Swaps in a nanobody designed against an iron-sulfur cluster assembly accessory protein

An arginine, long and positively charged, stood out from a strand at the binding site of the target, an iron-sulfur cluster assembly accessory protein from Actinomycetes. All structures and binding effects reported here were computed, and none was measured.

Target: MTDTLTHGLEITEAAKAELRRHIESADLSDLAEGEKLRLRVEVKVGGCAGFQYLPFVLTPELREDDLVKDFDGVEVVVDGMSAPFINGATFDFVDTFQKRSFEIDNPNSQGTCACGSSFN

Starting nanobody: QVQLQESGGGLVQAGGSLRLSCAASGSISEYLSMDWDRQAPGKQRELVATIWFFGFTNYADSVKGRFTISRDNAKNTVYLQMNSLKPEDTAVYYCNAFLRVSPNKWESYWGQGTQVTVSS

Computed backbone of the complex, before any changes:
Amino acid sequence: MTDTLTHGLEITEAAKAELRRHIESADLSDLAEGEKLRLRVEVKVGGCAGFQYLPFVLTPELREDDLVKDFDGVEVVVDGMSAPFINGATFDFVDTFQKRSFEIDNPNSQGTCACGSSFN
Amino acid sequence: QVQLQESGGGLVQAGGSLRLSCAASGSISEYLSMDWDRQAPGKQRELVATIWFFGFTNYADSVKGRFTISRDNAKNTVYLQMNSLKPEDTAVYYCNAFLRVSPNKWESYWGQGTQVTVSS
């Protein structure tokens, strides 16, 4: 580990490019001086499989226990509670001829429960 | 199955205004964001505006200050108010939504598009 505390979530080059496109097009008029938009990935404990991803967001919000990692100007924030669950996961953007999707590939979760909304 | 239908396009004089609507129907799952994209003849599709599920908005530099994206959750409808239209705004405008399709994946769904033509 470096001297800078950080989380173990990675992003692909495709995800970085898509996130940058959204961040650079964002209406920043509501941001305070010095604030910037970051990708927040968060889980909550619960559901039939033990925990669930919240919808990820672009947000200027920082919380006391947040861990931030910078990917060439695209910052990704994960709160302290979520970090252990997503350590080693990869945030990806898939852009095929007929489909665009955001995906999280998480080695700590290899399946879904019957309800389809959580992972284990 | 989610279906998206755009409406409100048409022919308008430069300096005029149009309001596009995108109505979502079918089995609506948890959505992440809704976008307006446009494609002019011979050009690549470009992102125009985004509204995230918590209301944060993004705009392309070329439309900032002239276009406003908004939503009506009760009607599952997203709007694009286009003011001060220019001939270079002429394009087919597409509605796009990222909907949660599995615990770790959000996929895009597109409407069929509505033509906007701005005469000089």
């Amino acid at each position: 580990m470096t001297d800078t505390l950080t989380h173990g979530l990675e992003i692909t080059e495709a995800a970085k490019a898509e996130l940058r496109r959204h961040i650079e097009s964002a209406d920043l008029s509501d941001l305070a001086e010095g604030e910037k938009l970051r990708l927040r990935v968060e889980v909550k404990v619960g559901g039939c499989a033990g925990f669930q991803y919240l919808p990820f967001v672009l947000t200027p919000e920082l919380r006391e226990d947040d861990l931030v990692k910078d990917f060439d100007g695209v910052e990704v924030v994960v709160d302290g509670m979520s970090a252990p669950f997503i350590n080693g996961a990869t945030f990806d953007f898939v852009d095929t001829f007929q489909k665009r999707s955001f995906e999280i590939d998480n080695p700590n979760s290899q399946g879904t429960c019957a309800c389809g909304s959580s992972f284990n | 199955q989610v279906q998206l239908q755009e409406s409100g396009g048409g022919l308008v004089q430069a300096g005029g205004s149009l309001r596009l609507s995108c109505a979502a129907s079918g089995s609506i799952s948890e959505y992440l964001s809704m976008d307006w994209d446009r494609q002019a003849p011979g050009k690549q599709r470009e992102l125009v505006a985004t509204i995230w599920f918590f209301g944060f908005t993004n705009y392309a530099d070329s439309v900032k200050g002239r276009f406003t994206i908004s939503r009506d959750n009760a009607k599952n409808t997203v709007y694009l108010q286009m003011n001060s239209l220019k001939p270079e705004d002429t394009a087919v405008y597409y509605c796009n939504a990222f909907l949660r399709v599995s615990p770790n994946k959000w996929e895009s769904y597109w409407g069929q598009g509505t033509q906007v033509t701005v005469s000089s």

Residues were numbered sequentially along each chain, without an antibody numbering scheme. In the starting model, the binder's CDR3 loop ran along the target strand spanning K99 to I104, which held that arginine, R100. CDR1 and CDR2 covered a hydrophobic stretch of the target from P55 to L58, and CDR2 also reached the helix bearing H22 and S25. Each mutant was built on and compared with the reference, the best design up to that point.

Mutant 1. Given N96→Y in CDR3, the model expected greatly diminished binding. The asparagine had only grazed target R100, and with tyrosine the binder could not be placed reliably. A large ring may not have fitted beside the arginine, although there were no dependable new contacts to confirm this. The starting design remained the reference.

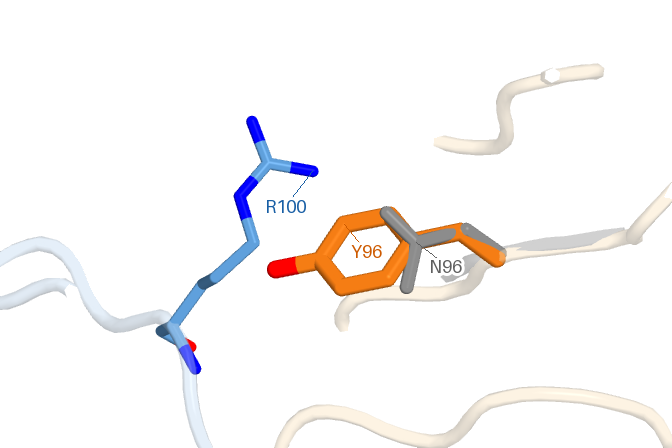
N96→Y near target R100, with the mutant laid onto the earlier pose; in close-ups the old side chain is gray, the new one orange and target residues blue. Each close-up shows one of several predicted models, with close polar atoms joined by dashes; the discussion ignores those that don't recur across predictions.

Mutant 2. Carrying F53→N + F98→I, the binder was predicted to be severely impaired. Its F53, in CDR2, had rested on target P55, and its F98, in CDR3, on target F93, R100 and F102. The mutant yielded no trustworthy complex. Both swaps removed a broad aromatic surface, a plausible cost at these sites, but their effects could not be separated. Neither was kept.

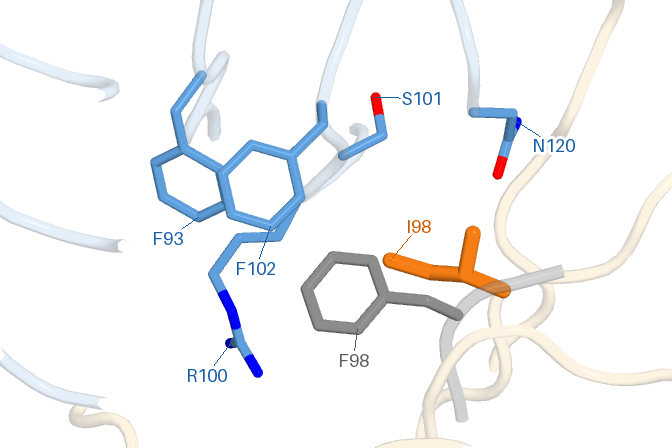
F98→I with target F93, R100, S101 and F102.

Mutant 3. Following F53→Y + F56→I in CDR2, the binder was predicted to bind more strongly. The tyrosine still lay on target P55, and the isoleucine on target L37, so both sites retained a nonpolar partner. Binder T57 gained a backbone hydrogen bond with target D27, binder N58 met target S25, and binder L32 met target F102. The smaller residue at 56 may have let the loop settle closer, though neither swap was tested alone. This mutant became the reference.

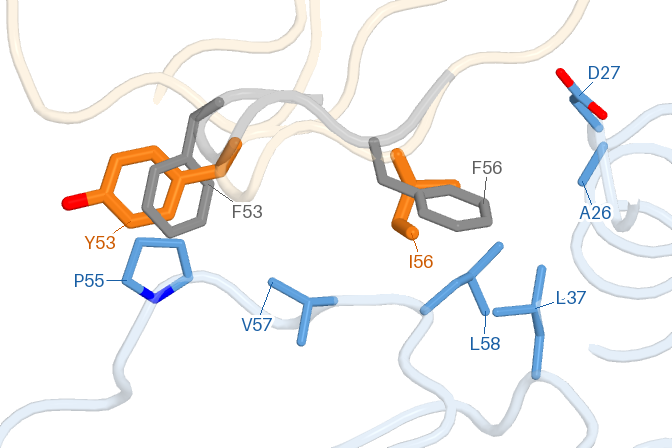
F53→Y + F56→I with target D27, L37, P55, V57 and L58.

Mutant 4. With F54→L in CDR2, computed binding improved. Leucine packed against target V57 as phenylalanine had, so the contacts did not explain the gain. A smaller aliphatic side chain may simply have fitted the valine better. The swap was carried forward.

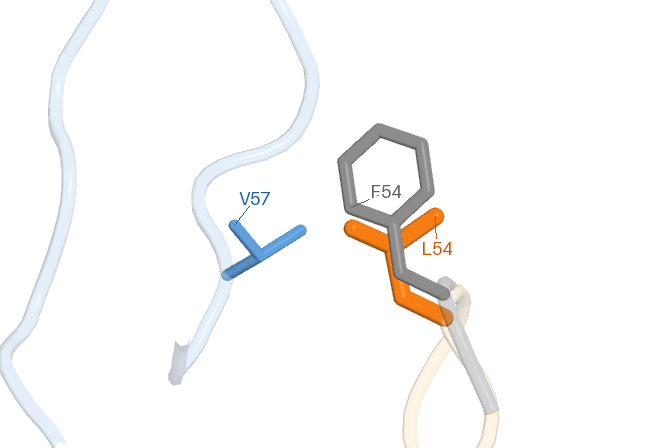
F54→L beside target V57.

Mutant 5. Carrying N104→R in CDR3, the binder was impaired in predicted binding. The asparagine had packed on target Y53 and I104, and both its side chain and its backbone had hydrogen-bonded to the I104 backbone. Arginine kept the Y53 contact and the bond between backbones, but gave up the other interactions with I104 and bonded to target S109 instead. Binder R100 also left target S117. The short amide probably suited the end of this strand better, and it was retained.

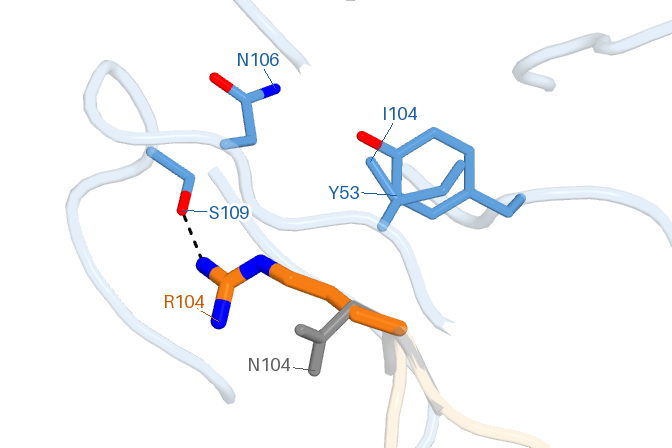
N104→R with target Y53, I104 and S109.

Mutant 6. Following P103→R in CDR3, the binder was expected to bind about as strongly as before. Proline had nestled against T112 and G116 to F119 in the target's C-terminal tail, whereas arginine only brushed the tail and nearby loops. Binder E30 gained contact with target P55, while binder R100 lost target S117 and binder S108 lost a hydrogen bond to the target R100 backbone. Close packing on the tail therefore seemed to matter little. The reference stood.

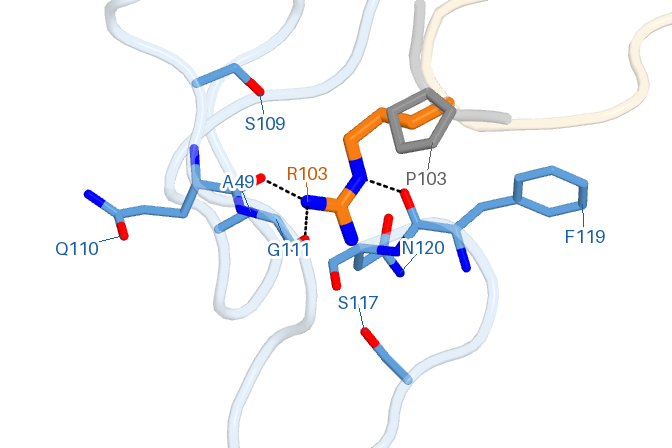
P103→R with target A49, S109, Q110, G111, S117, F119 and N120.

Mutant 7. Given S33→L in CDR1, the model expected improved binding. Serine had made no lasting contact, while leucine lightly touched target H22 and F102. Binder I56 also gained contact with target L58, and binder E30 with target P55. The added nonpolar bulk may have partly filled a gap between the target's helix and strand. This mutant replaced the reference.

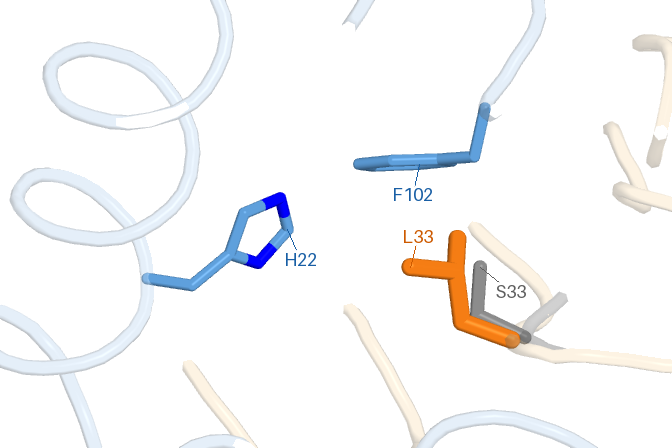
S33→L with target H22 and F102.

Mutant 8. Carrying F98→Y in CDR3, the binder was essentially unchanged in modelled binding. Both rings packed on target F93, R100, S101 and F102, and the only addition was a contact between binder K105 and target S101. The hydroxyl was apparently tolerated without contributing, and phenylalanine stayed.

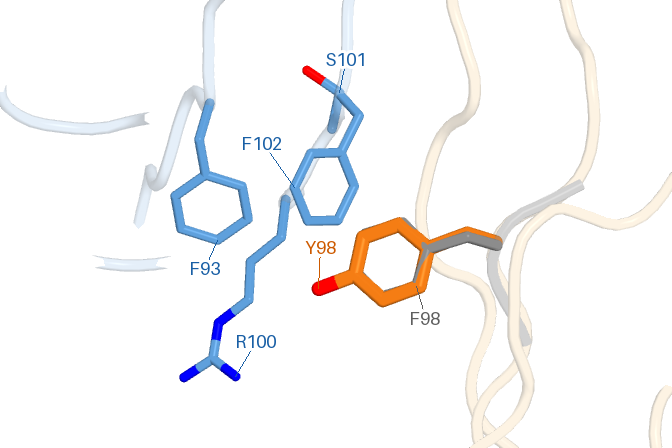
F98→Y with target F93, R100, S101 and F102.

Mutant 9. Following L32→I + S108→D, predicted binding was stronger. In CDR1, isoleucine kept leucine's contacts with target F56 and F102 but released P55. In CDR3, aspartate preserved serine's backbone pairing with target R100 and added a salt bridge to it, along with hydrogen bonds to the R100 backbone and to target K99. Binder N96 now hydrogen-bonded to target R100 too. Binder K105 no longer sat near the like charge of target K99, although binder E107 lost its salt bridge to that lysine. An acid facing the arginine offered the likeliest explanation, but it was not tested apart from L32→I. Both swaps entered the reference.

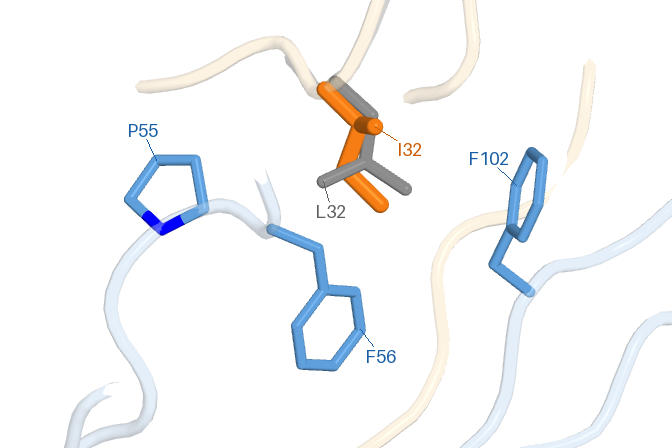
L32→I with target P55, F56 and F102.

Mutant 10. With I56→W + T57→I in CDR2, the model expected diminished binding. Tryptophan kept isoleucine's contact with target L37 but traded L58 for L31 and P60. Position 57 lost its backbone hydrogen bond with target D27, and binder W52 lost its bond to target H22. Since isoleucine offers the same backbone groups as threonine, the loop had probably shifted, perhaps to accommodate the bulky indole. Both swaps were dropped.

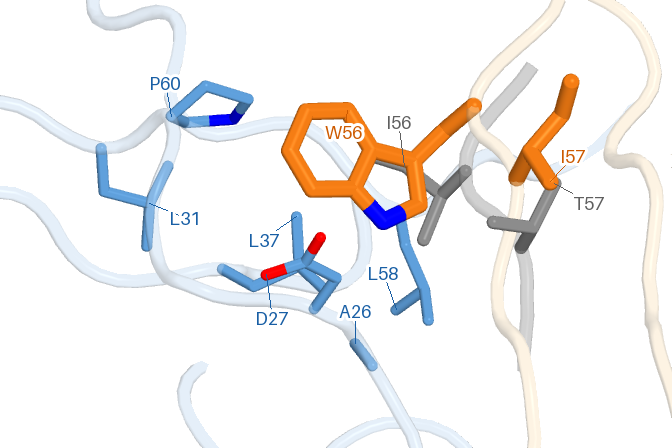
I56→W + T57→I with target D27, L31, L37, L58 and P60.

Mutant 11. Carrying E30→F + L54→V, the binder was predicted to be impaired. In CDR1, phenylalanine packed on target P55, where glutamate had no stable partner in the reference. In CDR2, valine touched target V57 as leucine had. However, binder T50 and N58 both lost their hold on target H22. That loss at the helix may have outweighed the new contact, though it could not be traced to either swap. The reference was unchanged.

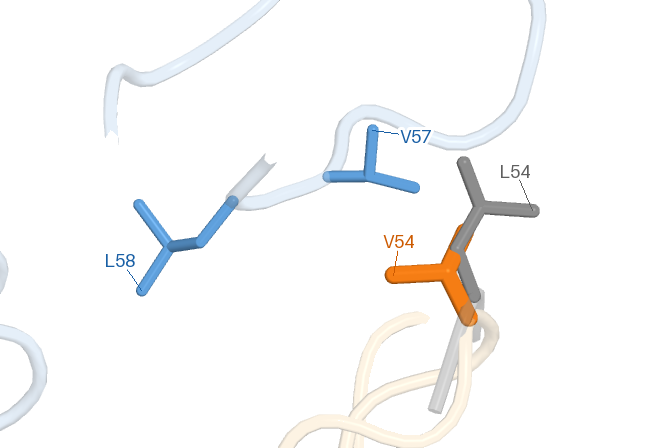
L54→V with target V57 and L58.

Mutant 12. Following N104→Y + W106→I in CDR3, the binder was predicted to bind far more weakly. Tyrosine reached target S109, T112 and F119 but, like arginine in mutant 5, forfeited the packing and side-chain hydrogen bond at target I104. Isoleucine kept tryptophan's contact with target F56 and its backbone bond with F102, while offering much less surface. Binder I32 also lost target F102, and binder F98 lost target S101. Either swap could have loosened the fit along the strand, and neither was adopted.

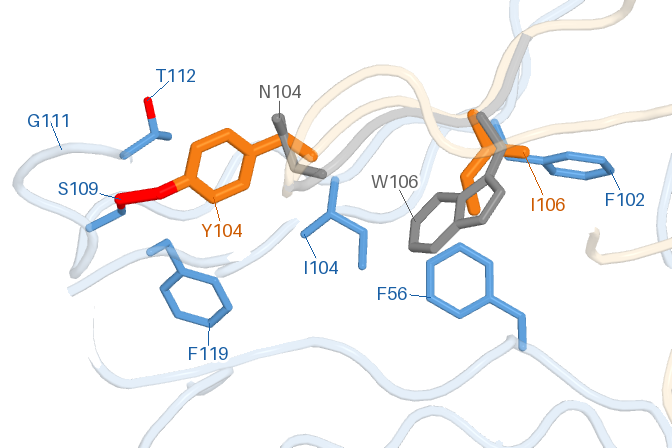
N104→Y + W106→I with target F56, F102, I104, S109, T112 and F119.

Mutant 13. Given D35→E + W52→N, the model expected sharply diminished binding. Binder D35, in CDR1, had formed a salt bridge with target R100. Binder W52, in CDR2, had hydrogen-bonded to target H22 and packed on H22, V57 and L58. No dependable binding arrangement emerged for the mutant. Glutamate preserved the charge, whereas asparagine could hardly span the same surface as tryptophan, so W52→N was the stronger suspect, though unproven. Both swaps were discarded.

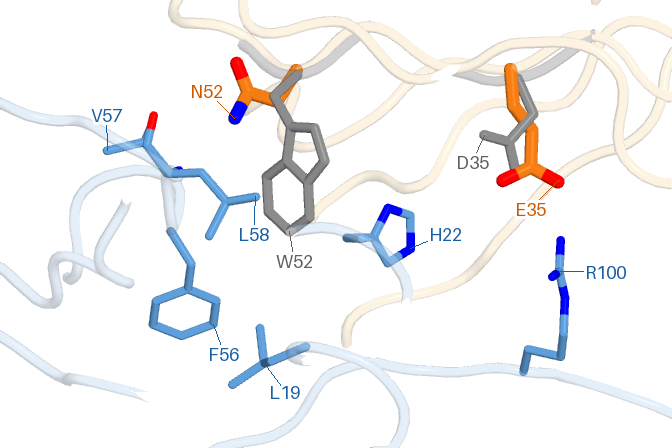
D35→E + W52→N, laid onto the earlier pose, with target H22, V57, L58 and R100.

Mutant 14. Carrying F98→M in CDR3, the binder was about unchanged in predicted binding. Methionine kept the contacts with target R100, S101 and F102 but did not reach F93, and binder L33 lost target F102. Binder E107 shifted from target K99 to S101, while binder D108 packed on K99. Together with mutant 8, this suggested that a large, mostly nonpolar side chain sufficed at 98 even without a ring. Phenylalanine was again retained.

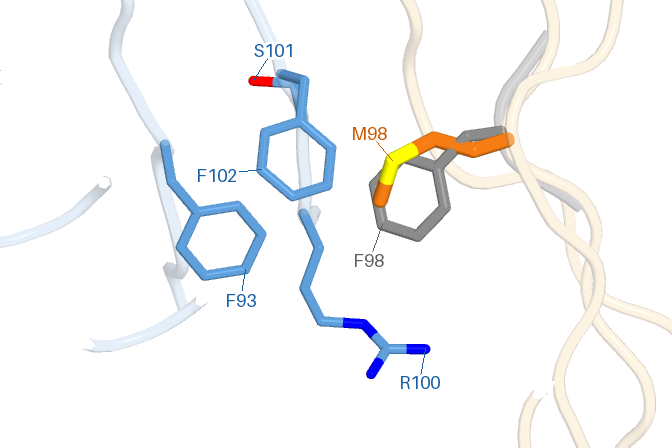
F98→M with target F93, R100, S101 and F102.

Mutant 15. Following L54→F, which restored the original CDR2 residue, the binder was expected to bind more weakly. Both side chains packed on target V57, but with phenylalanine present, binder I56 lost contact with target L58. This agreed with mutant 4 and hinted that the ring hindered close seating of the loop. Leucine stayed.

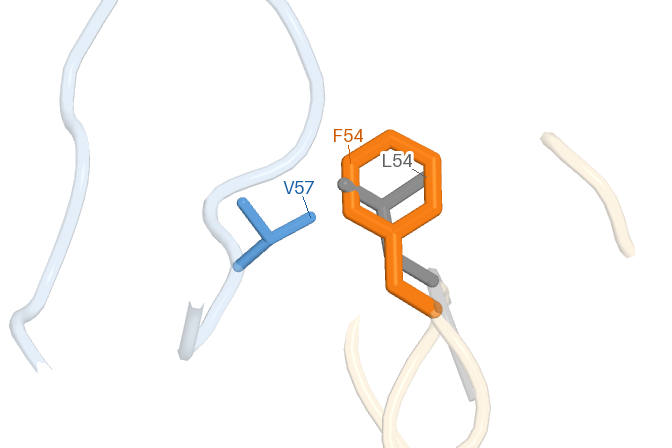
L54→F beside target V57.

Mutant 16. With E30→D + N58→T, modelled binding improved. In CDR1, aspartate skimmed target P55, where glutamate had made no persistent contact. In CDR2, threonine kept asparagine's packing on target H22, S25 and A26 but lost its hydrogen bonds to H22 and S25. Meanwhile, binder Y59 gained a backbone hydrogen bond with target S25, and binder W106 gained contact with target L54 and P55. A compact residue at 58 may have eased backbone pairing beside the helix, although credit could not be divided between the swaps. This mutant became the reference.

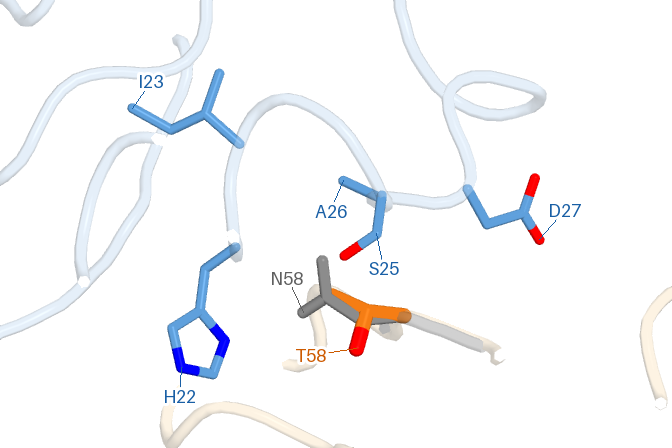
N58→T with target H22, S25, A26 and D27.

Mutant 17. Carrying D35→I + Y59→H, the binder was impaired in computed binding. In CDR1, isoleucine replaced the salt bridge to target R100 with a marginal contact. In CDR2, histidine preserved tyrosine's interactions with target S25 and D27 and added a hydrogen bond to D27. Binder I56 and T57 made further contacts in the target's D27 to D30 loop, but binder W52 lost its bond to target H22. Removing a countercharge from the arginine plausibly outweighed these gains, though that swap was not isolated. Neither was kept.

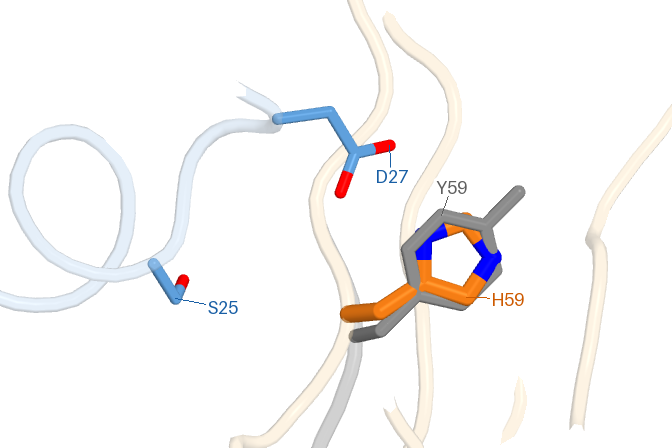
Y59→H with target S25 and D27.

The best design overall was mutant 16, which carried E30→D + L32→I + S33→L + F53→Y + F54→L + F56→I + N58→T + S108→D. Its interface was modelled with confidence, and its predicted binding was far better than that of the starting nanobody.

Final nanobody: QVQLQESGGGLVQAGGSLRLSCAASGSISDYILMDWDRQAPGKQRELVATIWYLGITTYADSVKGRFTISRDNAKNTVYLQMNSLKPEDTAVYYCNAFLRVSPNKWEDYWGQGTQVTVSS

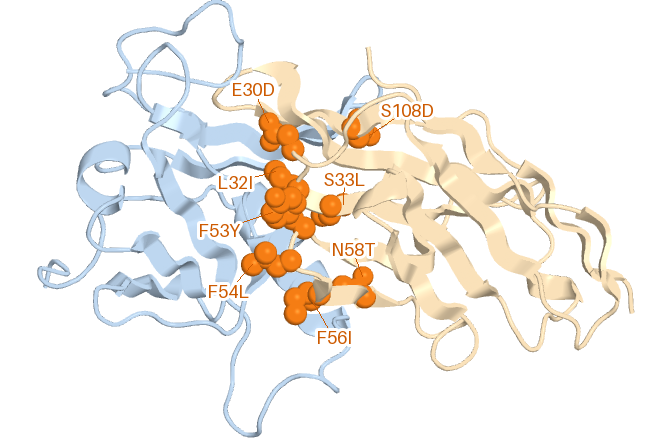
The final complex, with the target pale blue, the binder pale orange and side chains that differ from the start shown as orange spheres.

For this target, the predictions favored a binder that surrounded target R100 with acids at 35 and 108 and a small amide at 96. Along the same strand, they favored CDR3 backbone pairing, asparagine at 104 against target I104, and a large, mostly nonpolar residue at 98, where phenylalanine, tyrosine and methionine performed alike. Against the target's hydrophobic surface of L37, P55 to L58 and F102, the preferred binder combined aromatics at 52, 53 and 106 with medium aliphatic side chains at 32, 33, 54 and 56. At the helix, it kept W52 bonded to target H22, threonine at 58, and backbone bonds from 57 and 59 to target D27 and S25. Several of these preferences rested on paired swaps, and only the leucines at 33 and 54 improved predicted binding on their own.

The predictions argued against tyrosine at 96, arginine at 104 and phenylalanine at 54. Less directly, they disfavored tryptophan at 56, loss of the acid at 35, and small replacements for the binder's aromatics. Extra contacts at the edges of the site did not compensate in mutants that loosened their hold on target H22, R100 or I104.